# Fitting a nanobody to a bacterial TfoX N-terminal domain protein

This site on a bacterial TfoX N-terminal domain-containing protein posed a mixed chemical problem. Glutamates and lysines lay among a few nonpolar side chains, so a binder had to cover the greasy parts without leaving buried charges unpartnered.

Target sequence: MAINEKIAERVRKALTKQKEVEEKKMFGGLCFMVNGKMCICVRDQELMFRIDPKDYESVLEKKKARPMIHNGNLMKGFVFVNVEELKSEKEFEYWIGLALDYNKSAKAAPKKKTTKRRVPAPKKKVKRK

Starting nanobody: DVQLVESGGGLVQAGGSLRLSCAASGFTSSNYYEYWGRQAPGKGREWVSFISGRRGFTAYASSVKGRFTISRDNAKNTLYLQMNNLKPEDTALYYCAKVPISAPPNTPVSWGQGTQVTVSS

Here is the predicted structure of the unmutated complex.
């Protein structure tokens, strides 16, 4: 199994502002776990992105990406993109943004108020929409 | 129900060519993701090639890129894999699959029974 070290470094730099990033070898590549969830996996010639399943079909129709099959099942929300499609910074940031958006919204549970406030109101959405 | 039947396998010398076919029946006119995969002795199943139904976007595993070509004949409801410059490491049982684009999450993928390709030196 091979890992594209140059693009792994690009991904690492793109994730520097995230609080909890861990790197694990899995899915045949180097996977970036963000806030305890798999976010992006880097292989030799392609990257896997985890995106919102609600956007999945429309993204696959607009972009050059292929779906993931894992253990005999279609894994909605997981797509592979060839590194050649990511040469432009605009395309790279598009895919990073989709993956981070999903990762952040999946962790929208309310946090306990401690010393910070906080203020008005309660509720519990960490991210709108 | 959906039936997938692969054919075109055989014994071939290294450097040779084969064309695999995957005939499908029982499918509606829905848009599909279509695949070729293979399983070599002592290995798990790996993907080989992919074609999307709407745009015809194709992708290949790095081990076969430039040597294999996926194509589809919609009138015959048949998927093809042209395999050129075959190598001993291409020896495997080759399977096809069709998955509706609108399939639910975690939909099991159905593969055909496979067709054997054996590449001798």
């Amino acid at each position: 199994m091979a890992i594209n070290e140059k693009i792994a470094e690009r991904v690492r730099k793109a994730l520097t502002k995230q609080k909890e990033v861990e790197e694990k070898k899995m899915f045949g590549g180097l996977c970036f776990m963000v806030n305890g969830k798999m976010c992006i996996c880097v292989r030799d010639q392609e990257l896997m992105f985890r995106i919102d399943p609600k956007d999945y079909e429309s993204v696959l129709e607009k972009k050059k990406a292929r779906p993931m099959i894992h253990n005999g099942n279609l894994m909605k929300g997981f797509v592979f993109v060839n590194v050649e499609e990511l040469k432009s910074e605009k395309e790279f940031e598009y895919w990073i943004g989709l993956a981070l958006d999903y990762n952040k919204s999946a962790k929208a549970a309310p946090k306990k108020k401690t010393t910070k406030r906080r203020v008005p109101a309660p509720k519990k959405k960490v991210k709108r929409k | 129900d959906v039936q997938l039947v692969e054919s075109g396998g055989g014994l071939v010398q290294a450097g040779g060519s084969l064309r695999l076919s995957c005939a499908a029946s029982g499918f509606t006119s829905s848009n599909y993701y279509e695949y070729w995969g293979r399983q070599a002795p002592g290995k798990g199943r790996e993907w080989v090639s992919f074609i999307s139904g709407r745009r015809g976007f194709t992708a290949y595993a790095s081990s076969v890129k430039g040597r294999f070509t996926i194509s589809r004949d919609n009138a015959k409801n048949t998927l093809y894999l042209q395999m050129n410059n075959l190598k001993p490491e291409d020896t495997a049982l080759y399977y096809c699959a069709k998955v509706p684009i609108s399939a639910p999450p975690n939909t099991p993928v159905s593969w055909g029974q496979g067709t054997q390709v054996t590449v001798s030196s």

Numbering runs sequentially along each chain and follows no antibody scheme. Every structure, gain, loss and tie described here was computed rather than measured.

At the start, the binder's CDR2 lay across target Glu61 through Pro67, while CDR3 made backbone hydrogen bonds with the target loop from Gly72 to Lys76. Each variant was made from the best design so far and compared with it.

## Y33R + I101L

Y33R + I101L in the binder was expected to lower affinity and was dropped. In CDR1, Arg33 retained the tyrosine's contacts with target Leu60 and Pro67 and added hydrogen bonds to the target backbone. In CDR3, Leu101 reached beyond target Glu57 to Leu60 and Glu61. However, binder Phe50 left target Pro67, and binder Arg55 lost its packing against the target helix, which may have outweighed the gains.

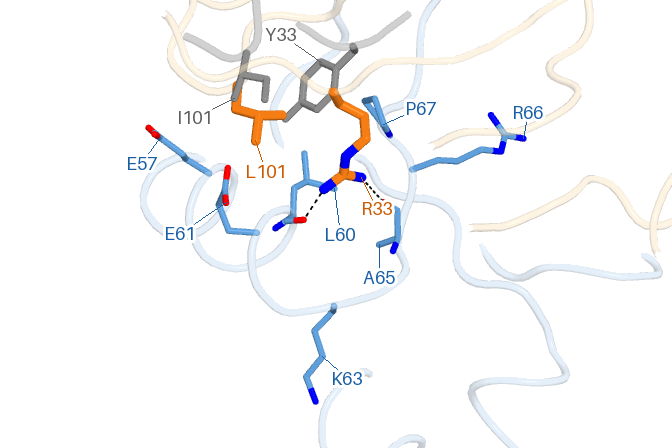
Y33R + I101L near target Glu57, Leu60 and Pro67, with old side chains gray, new ones orange and target residues blue. In every panel, a dashed line is a polar contact in that particular model; the text counts only contacts that most of the models share.

## F50E + N106V

Predicted engagement by the F50E + N106V variant waned sharply, so the starting design stayed. Phe50 in CDR2 had rested against target Arg66 and Pro67, and Asn106 in CDR3 had paired with the backbone of target Leu74. No reliable pose emerged, so a penalty for burying glutamate in place of a ring was only a plausible guess.

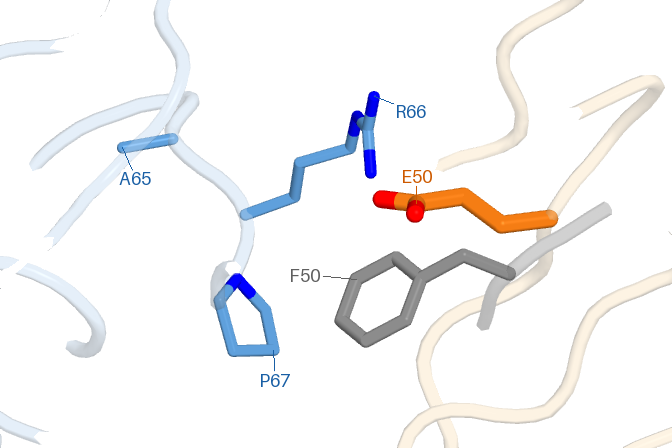
F50E beside target Ala65, Arg66 and Pro67.

## S102K + N106V

Between the starting design and S102K + N106V, neither was predicted to bind better, and the edits were left behind. In CDR3, Lys102 stayed peripheral, like the serine. Val106 exchanged a backbone bond with target Leu74 for contact with Asn73 and Met75. This tolerance pointed to F50E as the likelier cause of the previous loss.

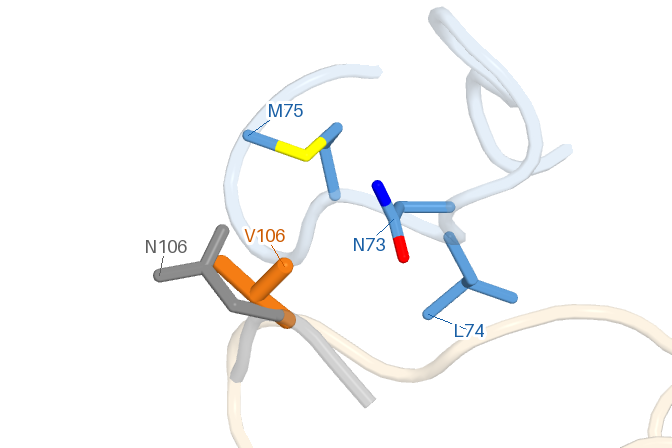
N106V beside target Asn73, Leu74 and Met75.

## R55Y + A103P

With R55Y + A103P, predicted binding went down, and the pair was discarded. Arg55 in CDR2 had hydrogen-bonded to the backbone of target Glu61, and the backbone of Ala103 in CDR3 to target Lys76. Proline restricts a loop and lacks an amide hydrogen, but without a dependable pose neither edit could be blamed.

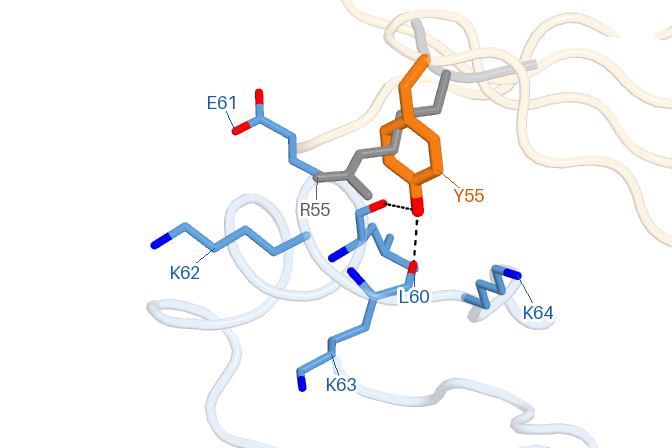
R55Y near target Glu61 and Lys62.

## F57T + P105E

Per the model, F57T + P105E probably boosted affinity, and it became the best design so far. Phe57 in CDR2 had leaned on target Lys64 and Ala65; the smaller threonine instead hydrogen-bonded to the backbone of Glu61. Binder Ser52 and Gly53 also gained bonds to that glutamate, although Arg55 lost one. In CDR3, Glu105 preserved the proline's contact with target Lys76 and added a bond to its backbone. Better polar pairing plausibly helped, but the two contributions could not be separated.

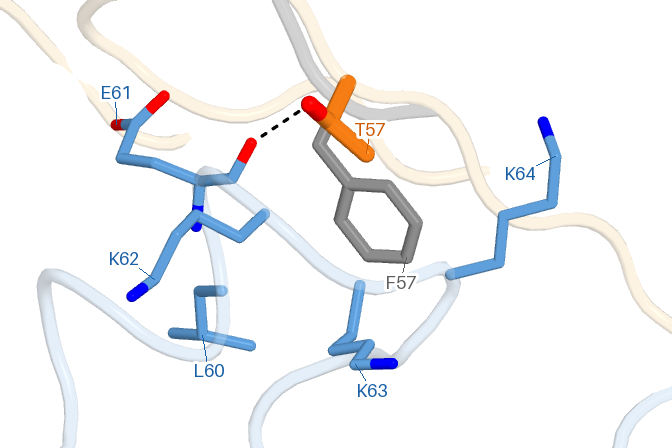
F57T near target Glu61 and Lys64, with the old binder laid onto the new pose.

## S52A + R54K

For S52A + R54K, the model expected binding to fall, and neither CDR2 edit was kept. Ala52 lacked the hydroxyl that had bonded to target Glu61. Lys54 held its backbone bond to Glu61 but lost the arginine's salt bridge with target Glu57, perhaps through shorter reach. Either loss could have mattered.

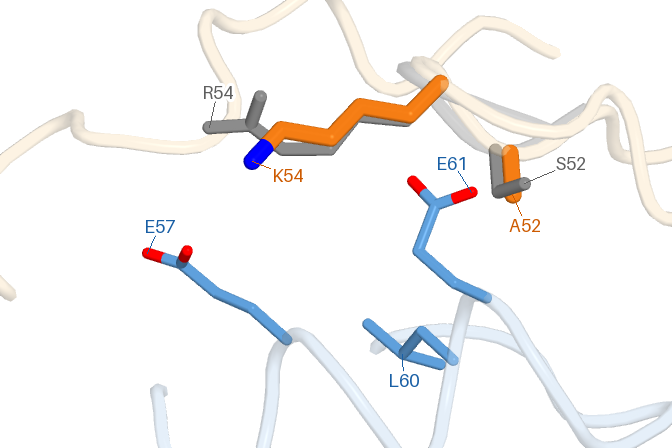
S52A + R54K beside target Glu57, Leu60 and Glu61.

## V99I + T107Y

V99I + T107Y in CDR3 was expected to raise affinity, and both edits were carried forward. Val99 had only grazed target Leu74, whereas isoleucine, one carbon larger, settled against Ile69 and Leu74. Tyr107 made the same backbone bond to target Leu74 as threonine had. Fuller nonpolar packing was an attractive explanation, though V99I was never tested alone.

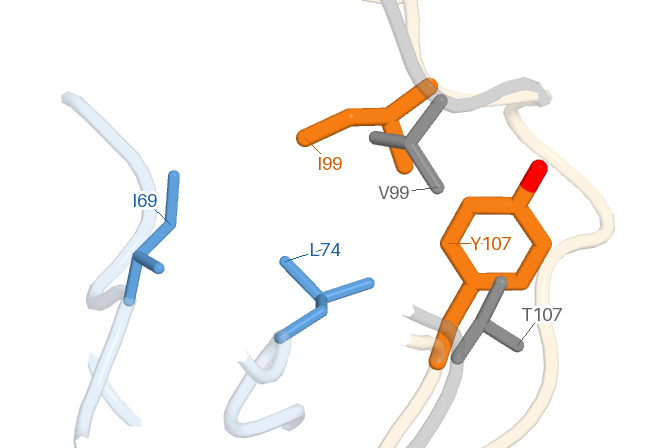
V99I + T107Y beside target Ile69 and Leu74.

## S52H + E105W

Modelled engagement waned steeply with S52H + E105W, which was set aside. Binder Glu105 had by now become marginal, and tryptophan there spread over target Met75, Lys76 and Phe78. Meanwhile, His52 bonded to target Glu57 instead of Glu61, and binder Gly53 and Arg54 lost their backbone bonds to Glu61. The bulkier histidine may have disturbed that cluster, despite a new salt bridge from Arg54.

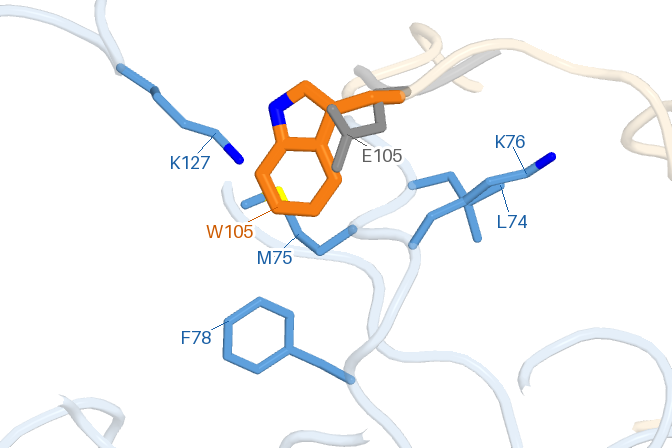
E105W beside target Met75, Lys76 and Phe78.

## F50L + Y107F

Of the best design so far and F50L + Y107F, the former was by far the better predicted binder and was retained. Phe50 had covered target Leu60, Arg66 and Pro67; leucine reached only Arg66. Binder Tyr35 and Ser52 also lost their respective bonds to target Pro67 and Glu61. Since Phe107 kept its backbone bond to target Leu74 and added packing there, the missing ring at position 50 seemed the likelier cause.

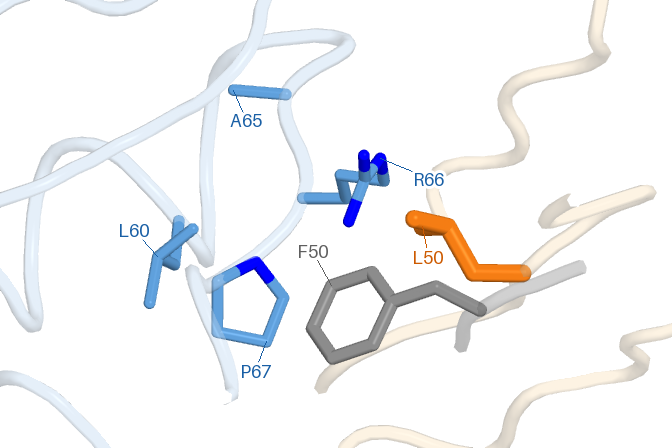
F50L near target Leu60, Arg66 and Pro67.

## Y33D + A103F

Computed binding went far down with Y33D + A103F, and the pair was dropped. Asp33 gave up the tyrosine's contact with target Leu60 for a salt bridge with Lys76, while Phe103 lost the alanine's backbone bond to that lysine. Binder Tyr35 and Phe50 also shed contacts along the target strand, suggesting a wider disturbance that the charge pair could not repay.

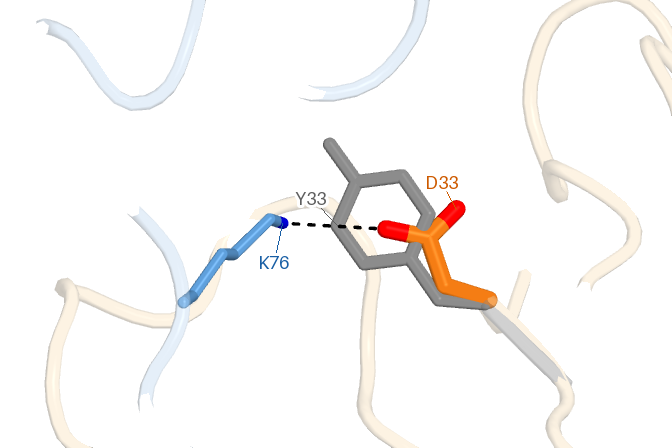
Y33D near target Lys76, with the old binder laid onto the new pose.

## A59S + P108V

According to the model, A59S + P108V probably did not alter affinity, and it was not adopted. In CDR2, Ser59 turned a glancing approach into contact with target Lys64 and a bond to the Ala65 backbone. Binder Tyr35 lost its bond to target Pro67, possibly cancelling that gain. In CDR3, Val108 merely skirted target Gly72 and Asn73, as proline had.

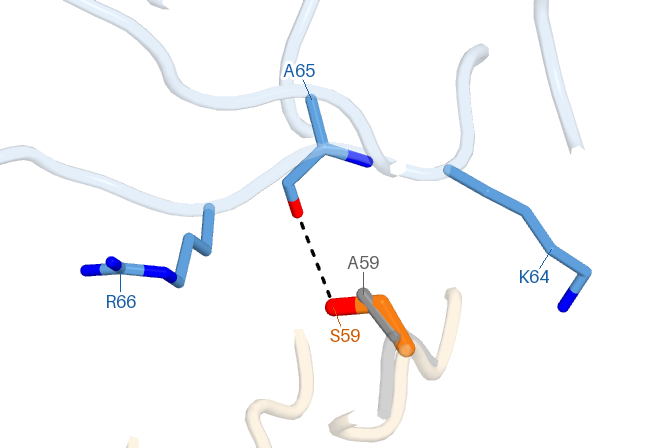
A59S beside target Lys64, Ala65 and Arg66.

## A103R + V109A

For A103R + V109A, binding was expected to fall a long way, and both CDR3 edits were discarded. Arg103 lost the backbone bond to target Lys76 and found no stable partner, perhaps because like charges repel. Ala109 kept its backbone bond with target Gly72 but no longer reached Ile69. Binder Asn106 also came unpaired from target Leu74, consistent with a loosened loop.

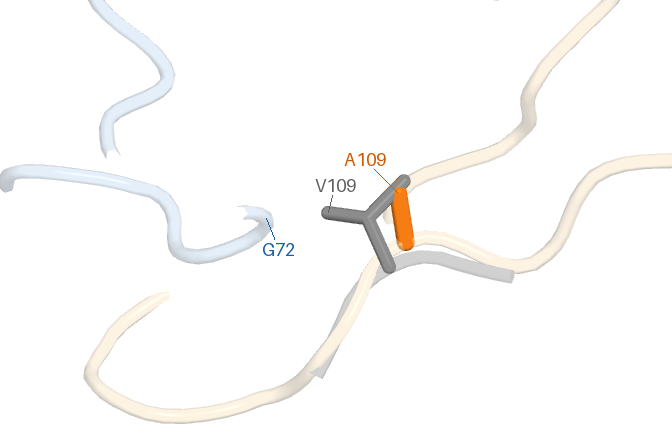
V109A near target Gly72, with the old binder laid onto the new pose.

## R55Y + T57Y

R55Y + T57Y in CDR2 was expected to lower affinity and was not kept. Both positions lost their hydrogen bonds with target Glu61, as did binder Ser52. Tyr57 lay against target Lys64 and Ala65, as the original phenylalanine had, suggesting that a ring here favored an arrangement with a looser hold on Glu61.

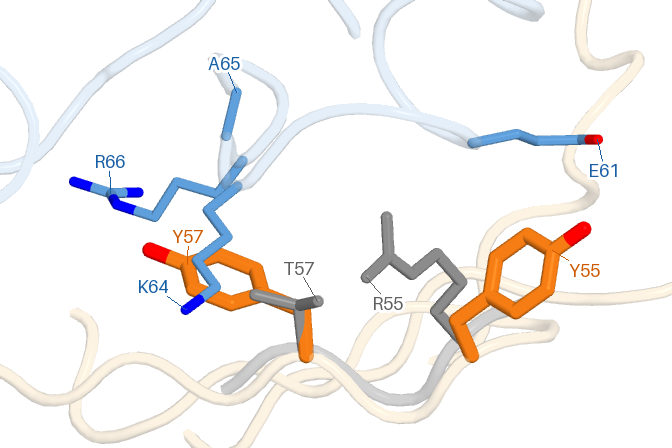
R55Y + T57Y near target Glu61, Lys64 and Ala65, with the old binder laid onto the new pose.

## G53A + E105Q

Predicted engagement intensified with G53A + E105Q, making it the best design so far. Ala53 in CDR2 preserved the backbone bond to target Glu61. Where binder Glu105 had only brushed the target loop, glutamine nestled against Met75 and Lys76 and bonded to the Lys76 backbone. Binder Tyr107 also gained packing against target Leu74. A neutral amide may have been easier to bury than a carboxylate, though alanine could also have steadied CDR2.

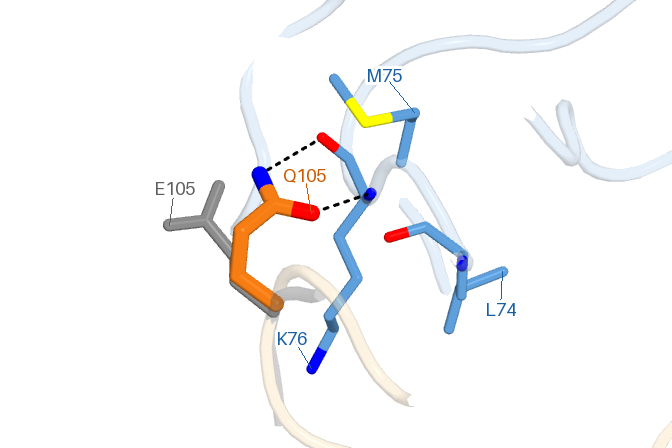
E105Q beside target Leu74, Met75 and Lys76.

## A53V + Q105R

Compared with A53V + Q105R, the best design so far was the better predicted binder and stayed. Val53 maintained the backbone bond to target Glu61, but neighboring Arg54 lost its salt bridge with target Glu57. Arg105 gave up the glutamine's hold on target Met75 and Lys76. Crowding in CDR2 and repulsion from the lysine were both possible causes.

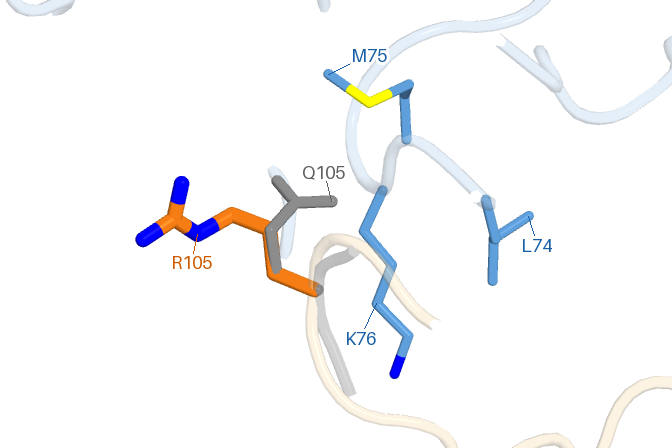
Q105R near target Leu74, Met75 and Lys76.

## I101V + S102D

With I101V + S102D, computed binding stayed put, and the edits were not taken up. Val101, like isoleucine, only skimmed target Glu57, and neither serine nor aspartate at binder position 102 had a lasting partner. This stretch of CDR3 apparently contributed little.

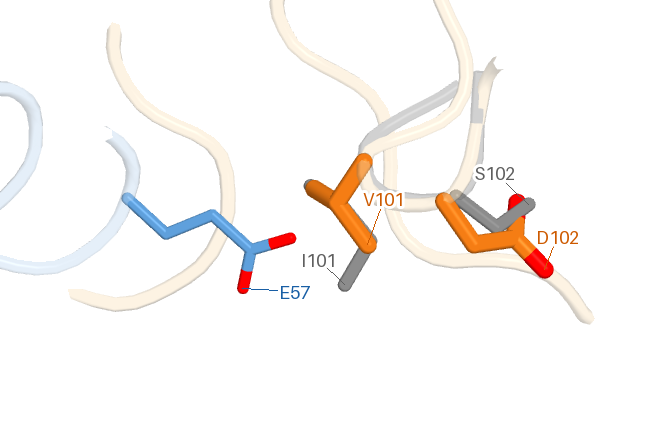
I101V + S102D near target Glu57.

## S52T + Y107D

Per the model, S52T + Y107D probably lowered affinity greatly, and it was rejected. Thr52 retained the hydrogen bond to target Glu61 and added contact with Leu60. Asp107 lost both backbone pairing and packing with target Leu74. A carboxylate beside that leucine seemed the likelier problem, although contacts shifted elsewhere too and threonine could not be cleared.

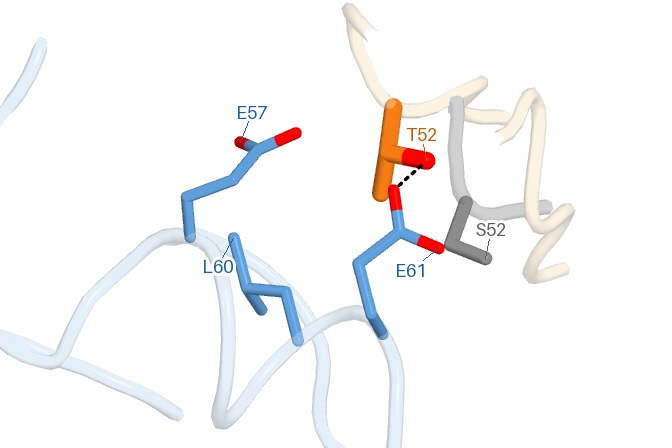
S52T beside target Glu57, Leu60 and Glu61.

## The final design: G53A + F57T + V99I + P105Q + T107Y

The overall best design was: DVQLVESGGGLVQAGGSLRLSCAASGFTSSNYYEYWGRQAPGKGREWVSFISARRGTTAYASSVKGRFTISRDNAKNTLYLQMNNLKPEDTALYYCAKIPISAPQNYPVSWGQGTQVTVSS

It was predicted to bind far better than the start, with a confidently modelled interface.

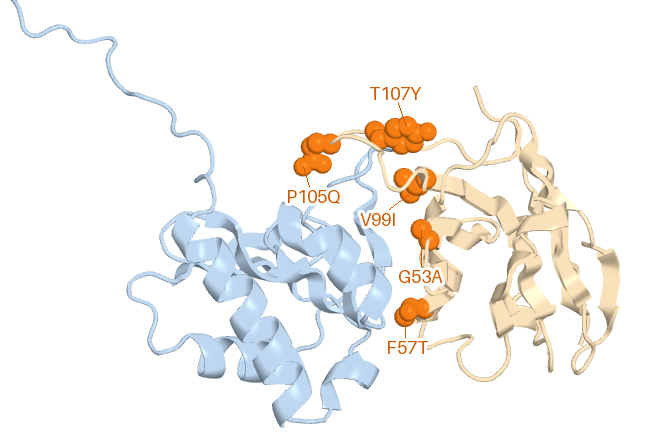
The final complex, with the target pale blue, the binder pale orange and side chains that differ from the start as orange spheres.

## What this target wants from a binder

At the target helix, the predictions favored a CDR2 that surrounded Glu61 with hydrogen bonds, from small hydroxyl residues at binder positions 52 and 57 and the backbone of 53 through 55. Alanine suited position 53, and Arg54 supplied a salt bridge to target Glu57.

In the middle, they favored aromatic rings at binder positions 33, 35 and 50, together covering target Leu60, Arg66, Pro67 and Ile69. The unedited framework added Trp47 against target Arg66 and Glu46, and binder Lys65 paired with target Glu84 and Glu85.

Along the target loop, they favored backbone bonds from binder positions 103, 106, 107 and 109, with nonpolar Ile99 and Val109, aromatic Tyr107, small Ala103 and neutral Gln105. Binder positions 59, 102 and 108 appeared more forgiving.

The predictions argued against removing the rings at binder positions 33 or 50, adding bulk at 52, 57 or 103, or placing arginine at 105 or aspartate at 107. Because edits came in pairs, these preferences remained inferences. New contacts often accompanied weaker predicted binding when existing ones were lost, so the favored designs preserved both the network around target Glu61 and the CDR3 backbone pairing.